Student: What is the target, and where does the binder sit on it?

Tutor: It is a phage gp6-like head-tail connector protein from Enterobacterales. The site is a mostly helical surface, with leucines, methionines and a tyrosine bordered by polar and charged residues. The binder is a 73-residue miniprotein with three helices. The complex structures and the effects on binding are all computed predictions, not measurements.

Student: The target sequence is: MTPELEELRQQCRIDDKSEDALLTLYAQAAKAAAETFLNRTLVEKAQDVSGDALLLTTDIKLALMMMVGHWYANREAVSPEQLMPVPFSYRALLEPYRFKPL

The starting binder is: SNEEFWEEFYREVPEHPEDFFEIILTFILSLLEELMEEARKKGDKSPRARLYEQFYRYVKREREEYRRRKAAQ

Each candidate carries substitutions in the parent, meaning the best binder so far. What does p.Pro14Ala in helix 1 do?

Tutor: Computed binding stays about level, so the parent is retained. Pro14 has no consistent contact with the target, whereas Ala14 rests against target Cys12. The binder shifts, its Asn2 gaining hydrogen bonds to the backbone of target Glu44 and Leu56 while its Phe27 leaves target Met65. Alanine generally suits a helix better than proline, but here the gains and losses may cancel.

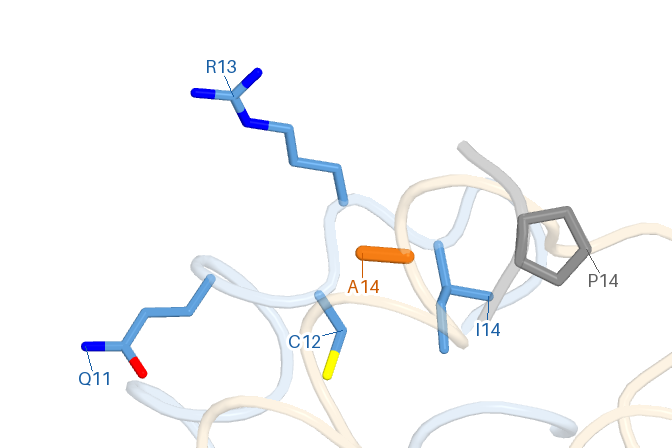
The p.Pro14Ala site, with the old binder laid onto the new pose, shows the old side chain in gray, the new in orange, and target Gln11, Cys12, Arg13 and Ile14 in blue. Dashes in these pictures mark polar contacts in a single prediction; the text goes by what most predictions agree on, which may be fewer bonds.

Student: What about p.Trp6Tyr, also in helix 1?

Tutor: The predicted effect is neutral, and the substitution is not kept. Tryptophan lies against target Leu5, while tyrosine, in a shifted pose, meets target Ala27 and Gln28. The smaller aromatic ring seems to trade one resting place for another without advantage.

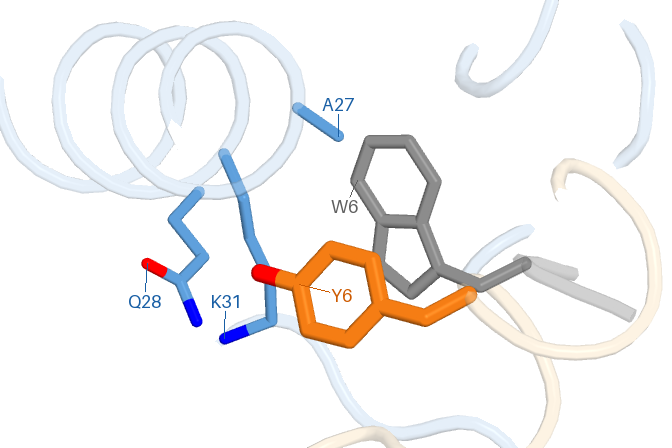
Target Ala27, Gln28 and Lys31 appear with p.Trp6Tyr, the old binder overlaid on the new pose.

Student: How does p.Leu35Tyr in helix 2 fare?

Tutor: This candidate is predicted to bind far worse. The parent's Leu35 fits against target Thr58, Asp59 and Leu62, and with tyrosine the binder cannot be placed reliably. A long, rigid ring probably needs more room than this spot offers.

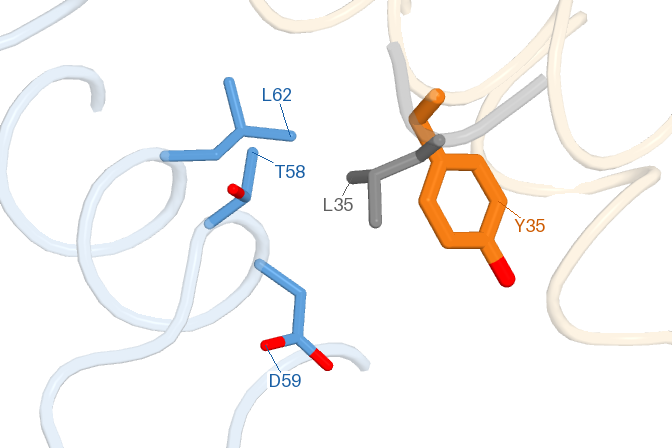
The p.Leu35Tyr site is shown with target Thr58, Asp59 and Leu62.

Student: And p.Asp19Ile, in the loop before helix 2?

Tutor: Computed binding goes down. Asp19 has no stable partner on the target, and the candidate's pose is uncertain, so contacts do not explain the loss. Aspartate often stabilizes the start of a helix, a possible role that isoleucine could not fill.

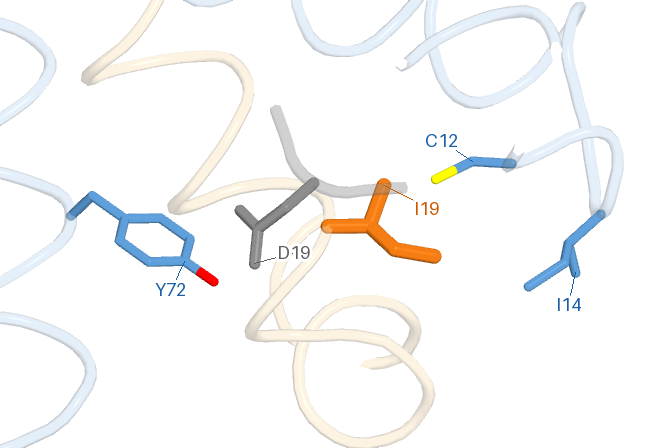
Target Cys12, Ile14 and Tyr72 are drawn with p.Asp19Ile.

Student: What happens when p.Phe21Met and p.Leu31Tyr are combined in helix 2?

Tutor: The pair is predicted to diminish binding greatly. In the parent, Phe21 covers target Gly69, Tyr72 and Ala73, and Leu31 nestles among target Thr58, Lys61, Leu62 and Met65. No dependable pose emerges for the candidate. Losing a flat ring at one position or crowding the other could be responsible, but the effects cannot be separated.

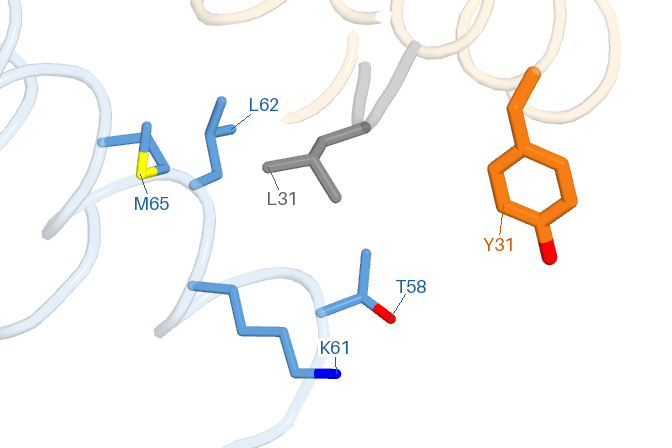
The p.Leu31Tyr site, with the candidate laid onto the parent's pose, appears beside target Thr58, Lys61, Leu62 and Met65.

Student: What does p.Leu35Arg do in that helix?

Tutor: By the model, this candidate is much less likely to bind. Leucine's fit against target Thr58, Asp59 and Leu62 gives way to an uncertain placement. Arginine could in principle pair with Asp59, but compact hydrophobic packing appears to matter more than a nearby opposite charge.

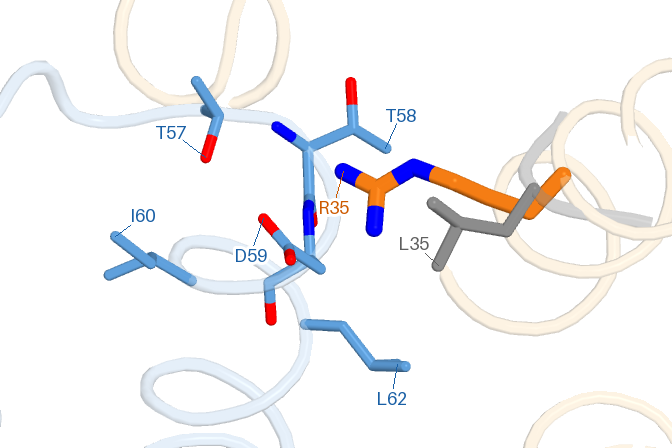
Target Thr58, Asp59 and Leu62 are among the residues drawn with p.Leu35Arg, overlaid on the parent's pose.

Student: How about its neighbor, with p.Glu34Gln?

Tutor: Computed binding hardly moves, and the parent stays. Both side chains touch target Thr58 and hydrogen-bond to it, suggesting that the charge is dispensable. The pose also shifts, bringing binder Phe5 onto target Met65 but putting binder Glu4 near the similarly charged target Glu44.

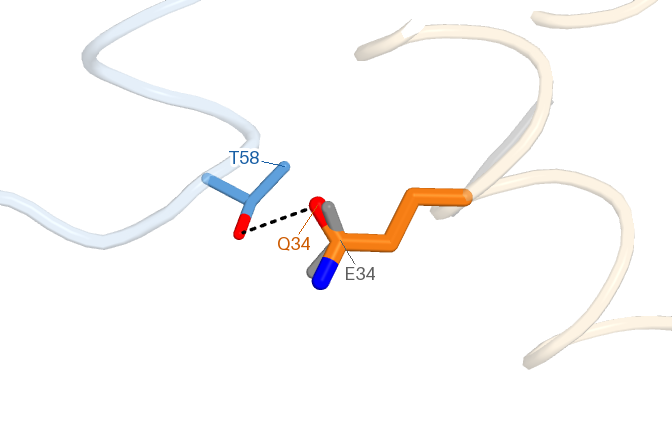
The p.Glu34Gln site is shown beside target Thr58.

Student: What comes of p.Phe5Met in helix 1?

Tutor: It is predicted to bind about as well as the parent and is not carried forward. Although the binder moves, neither side chain engages the target consistently in this comparison, which may be why exchanging these hydrophobic residues matters little.

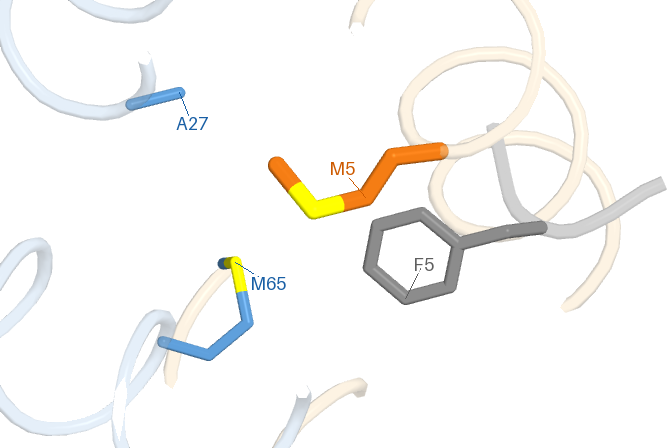
Target Ala27 and Met65 accompany p.Phe5Met, with the old binder laid onto the new pose.

Student: And p.Leu32Tyr in helix 2?

Tutor: The predicted effect is strongly negative. Binder Leu32 leans on target Leu62, and the tyrosine candidate has no trustworthy pose. This leucine-to-leucine contact may have little space for a ring, and burying a hydroxyl could add a further cost.

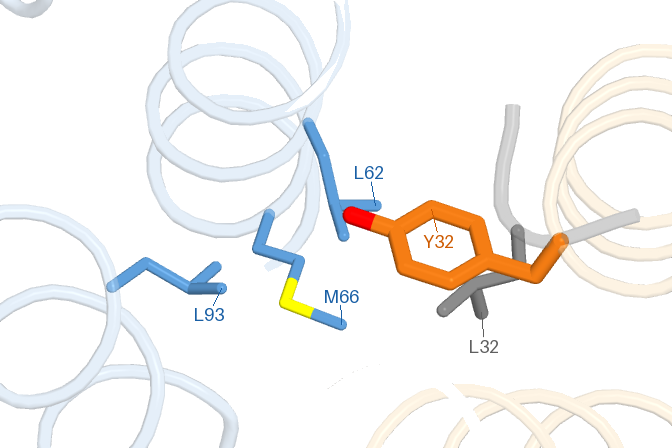
The p.Leu32Tyr candidate is laid onto the parent's pose beside target Leu62, Met66 and Leu93.

Student: What about p.Phe21Tyr in the same helix?

Tutor: Computed binding goes up, and this candidate becomes the parent. The ring keeps target Tyr72 and Ala73 but leaves Gly69. As the pose adjusts, binder Trp6 reaches target Leu23 and binder Glu8 forms a salt bridge with target Lys61. The new hydroxyl shows no hydrogen bond to the target, so the benefit may come from how the whole binder sits.

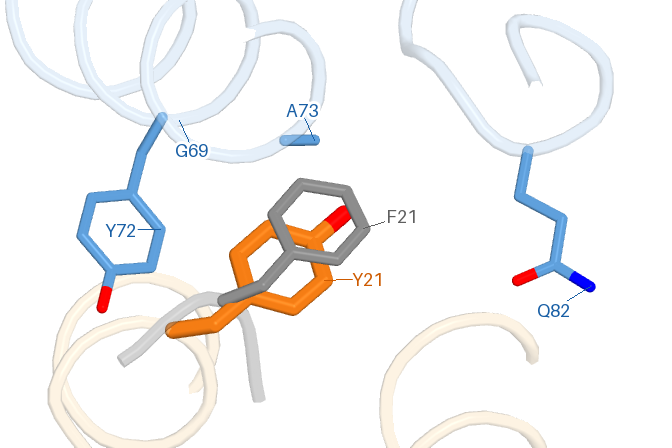
The p.Phe21Tyr site appears with target Gly69, Tyr72, Ala73 and Gln82.

Student: How does p.Glu34His in helix 2 compare with that parent?

Tutor: It is predicted to bind worse, so glutamate stays. Histidine still touches target Thr58 but loses the hydrogen bond. Binder Trp6 also leaves target Leu23, and binder Tyr58 leaves target Met84. Since glutamine preserves both the bond and computed binding, the bond looks like the useful feature here.

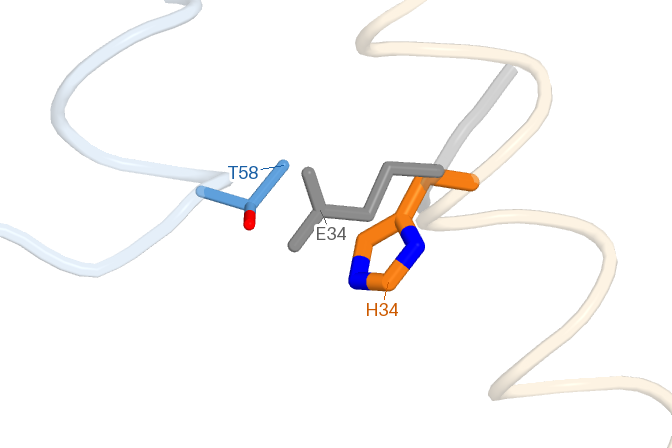
Target Thr58 is drawn beside p.Glu34His.

Student: What is the effect of p.Phe55Leu in helix 3?

Tutor: It is predicted to boost binding and joins p.Phe21Tyr in the parent. Leucine keeps phenylalanine's contacts with target Met66 and Ser89 but gives up target Leu93, which binder Leu51 and Tyr52 now touch. The smaller side chain plausibly lets its neighbors settle against the target.

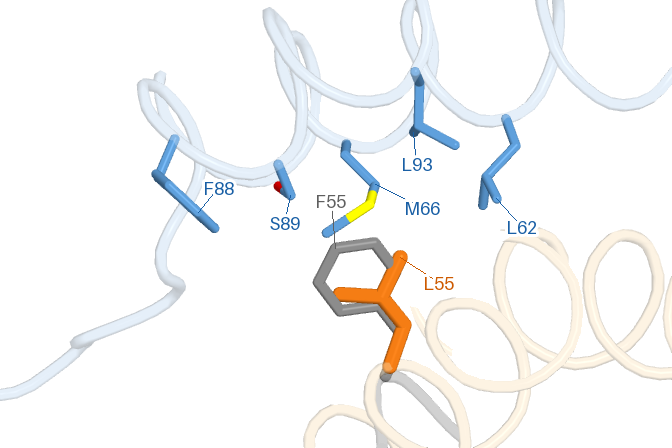
The p.Phe55Leu site is shown with target Leu62, Met66, Phe88, Ser89 and Leu93.

Student: What about p.Pro14Ala in helix 1 together with p.Phe20Ala in helix 2?

Tutor: Computed binding goes up sharply, and both are carried forward. Ala14 meets target Asp20, where proline has no regular partner. Phe20 spans target Asp16, Glu19, Leu23 and Tyr72, while Ala20 keeps only Tyr72. The binder repositions, and its Asn2 hydrogen-bonds to the backbone of target Glu44 and Leu56. Binder Glu8 loses its salt bridge, and binder Phe27 and Leu51 leave target Met65 and Leu93, respectively.

Because p.Pro14Ala alone is neutral in an earlier parent, removing a bulky ring beside acidic residues may be what permits a better fit, though the substitutions could also depend on each other.

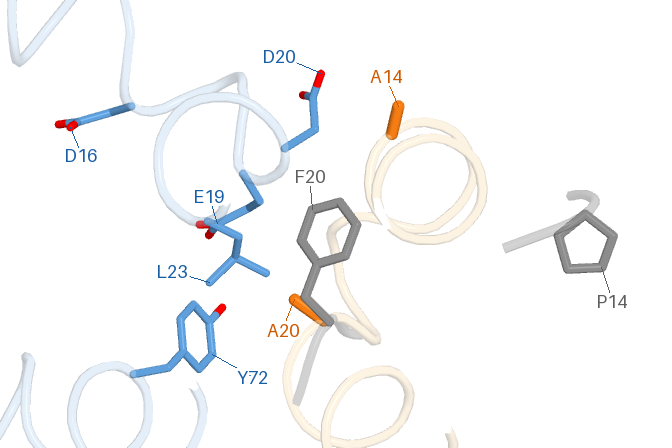
Both p.Phe20Ala and p.Pro14Ala appear with target Asp16, Glu19, Asp20, Leu23 and Tyr72.

Student: How does p.Leu32Phe in helix 2 turn out?

Tutor: The predicted effect is negative, and leucine stays. Phenylalanine retains target Leu62 and adds Met66, but binder Leu35 loses its own contact with Leu62. As with tyrosine here, the ring seems too bulky, reaching farther at a neighbor's expense.

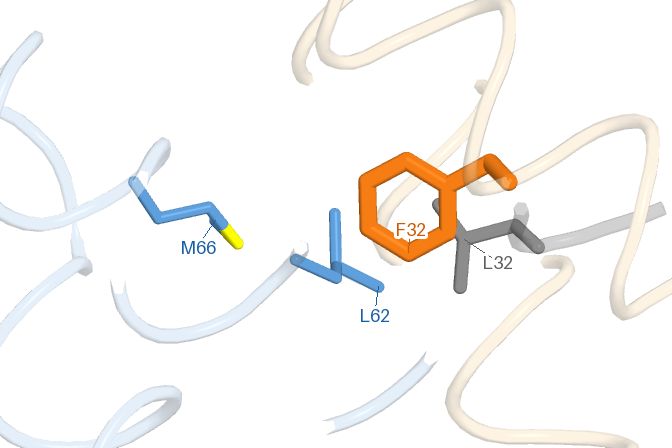
Target Leu62 and Met66 are shown with p.Leu32Phe.

Student: What happens with p.Asn2Asp in helix 1 plus p.Ala20Phe in helix 2?

Tutor: Computed binding goes down steeply. Asn2 hydrogen-bonds to target Lys61 and the backbone of Glu44 and Leu56, whereas Asp2 holds no lasting contact. Phe20 regains target Glu19 and Leu23 alongside Tyr72, but the pose shifts, and binder Trp6, Val13 and Ala14 lose target Leu56, Glu19 and Asp20, respectively. Aspartate lacks asparagine's hydrogen-bond-donating amide, and the restored ring may displace helix 1. Either or both could explain the loss.

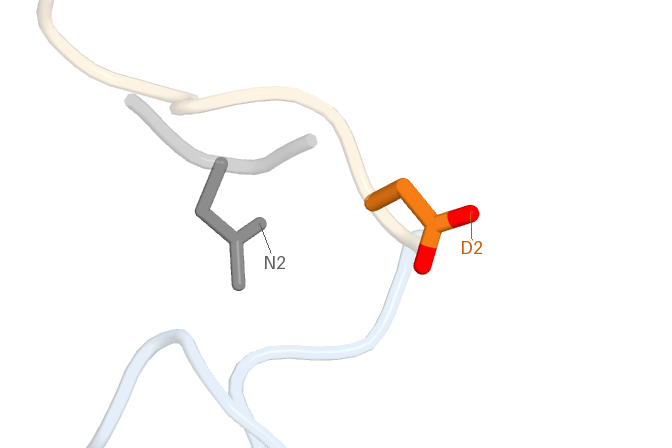
The p.Asn2Asp site is shown with the old binder laid onto the new pose and no target residue close enough to draw.

Student: And p.Leu31Asn with p.Leu35Asn in helix 2?

Tutor: The model makes this candidate far less likely to bind. The two leucines, a helical turn apart, share target Thr58 and Leu62, and with asparagines the binder's placement becomes unreliable. Asparagine is fairly close in size but polar, so the pair probably supplies needed hydrophobic surface, although neither position is isolated here.

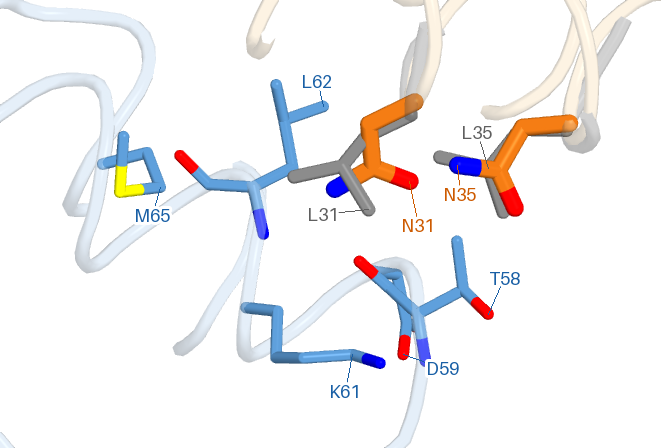
Target Thr58, Asp59, Lys61, Leu62 and Met65 appear with p.Leu31Asn and p.Leu35Asn.

Student: What does p.Leu35Phe do on its own?

Tutor: It is predicted to diminish binding severely. Again, no convincing pose replaces leucine's fit against target Thr58, Asp59 and Leu62. Phenylalanine is nonpolar, so hydrophobicity alone seems insufficient. Together with tyrosine and arginine, it points to a limit on size and shape.

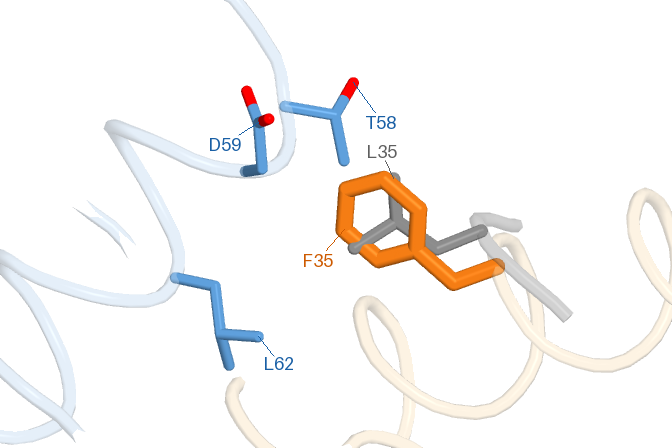
The p.Leu35Phe site is drawn with target Thr58, Asp59 and Leu62.

Student: How about p.Glu3Ile in helix 1?

Tutor: Computed binding is essentially unchanged, and the parent stands. Glu3 forms a salt bridge with target Lys45 but also lies near the negative target Glu44, while isoleucine only grazes them. Removing an attraction and a repulsion together may leave little net effect.

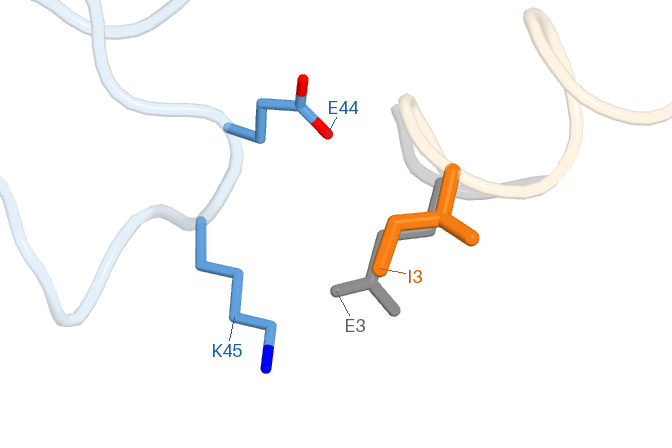
Target Glu44 and Lys45 are shown with p.Glu3Ile.

Student: Which candidate ranks best overall?

Tutor: The one carrying p.Pro14Ala, p.Phe20Ala, p.Phe21Tyr and p.Phe55Leu. It is predicted to bind far better than the starting binder, and its interface is modelled with confidence.

Its sequence is: SNEEFWEEFYREVAEHPEDAYEIILTFILSLLEELMEEARKKGDKSPRARLYEQLYRYVKREREEYRRRKAAQ

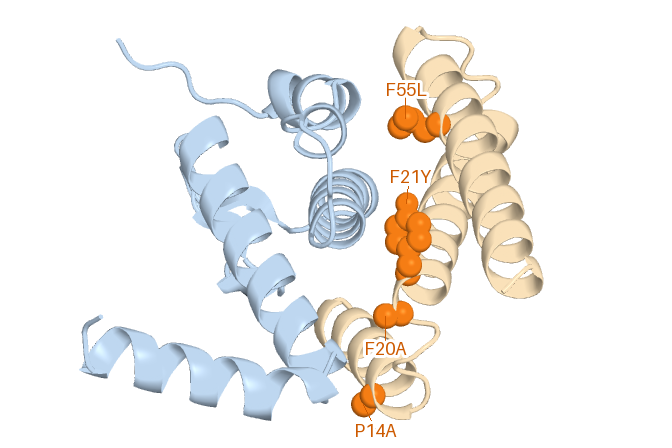
The whole final complex shows the target in pale blue and the binder in pale orange, with side chains that differ from the start as orange spheres.

Student: So what does this target want from a binder?

Tutor: The predictions favor a compact aliphatic center on helix 2, with binder Leu31, Leu32 and Leu35 gathered around target Leu62, and binder Ile28 on target Met65 and Met66. Beside it, they favor glutamate or glutamine at binder position 34 to hydrogen-bond with target Thr58. Near target Tyr72, they prefer tyrosine at binder position 21 and alanine at 20, the latter supported only in combination with Ala14.

On helix 3, leucine is favored over phenylalanine at position 55, while the unvaried Arg48 pairs with target Asp59. Helix 1 lays Phe5, Trp6 and Phe9 against target Met65, and its Asn2 appears to anchor the tip to the target's backbone.

The predictions argue against aromatic rings at binder positions 32 and 35, arginine at 35, asparagines at 31 and 35 together, histidine at 34 and isoleucine at 19. They also disfavor pairing Met21 with Tyr31, or Asp2 with Phe20. Overall, they favor side chains that leave room for their neighbors to fit, even when a larger one would touch more of the target.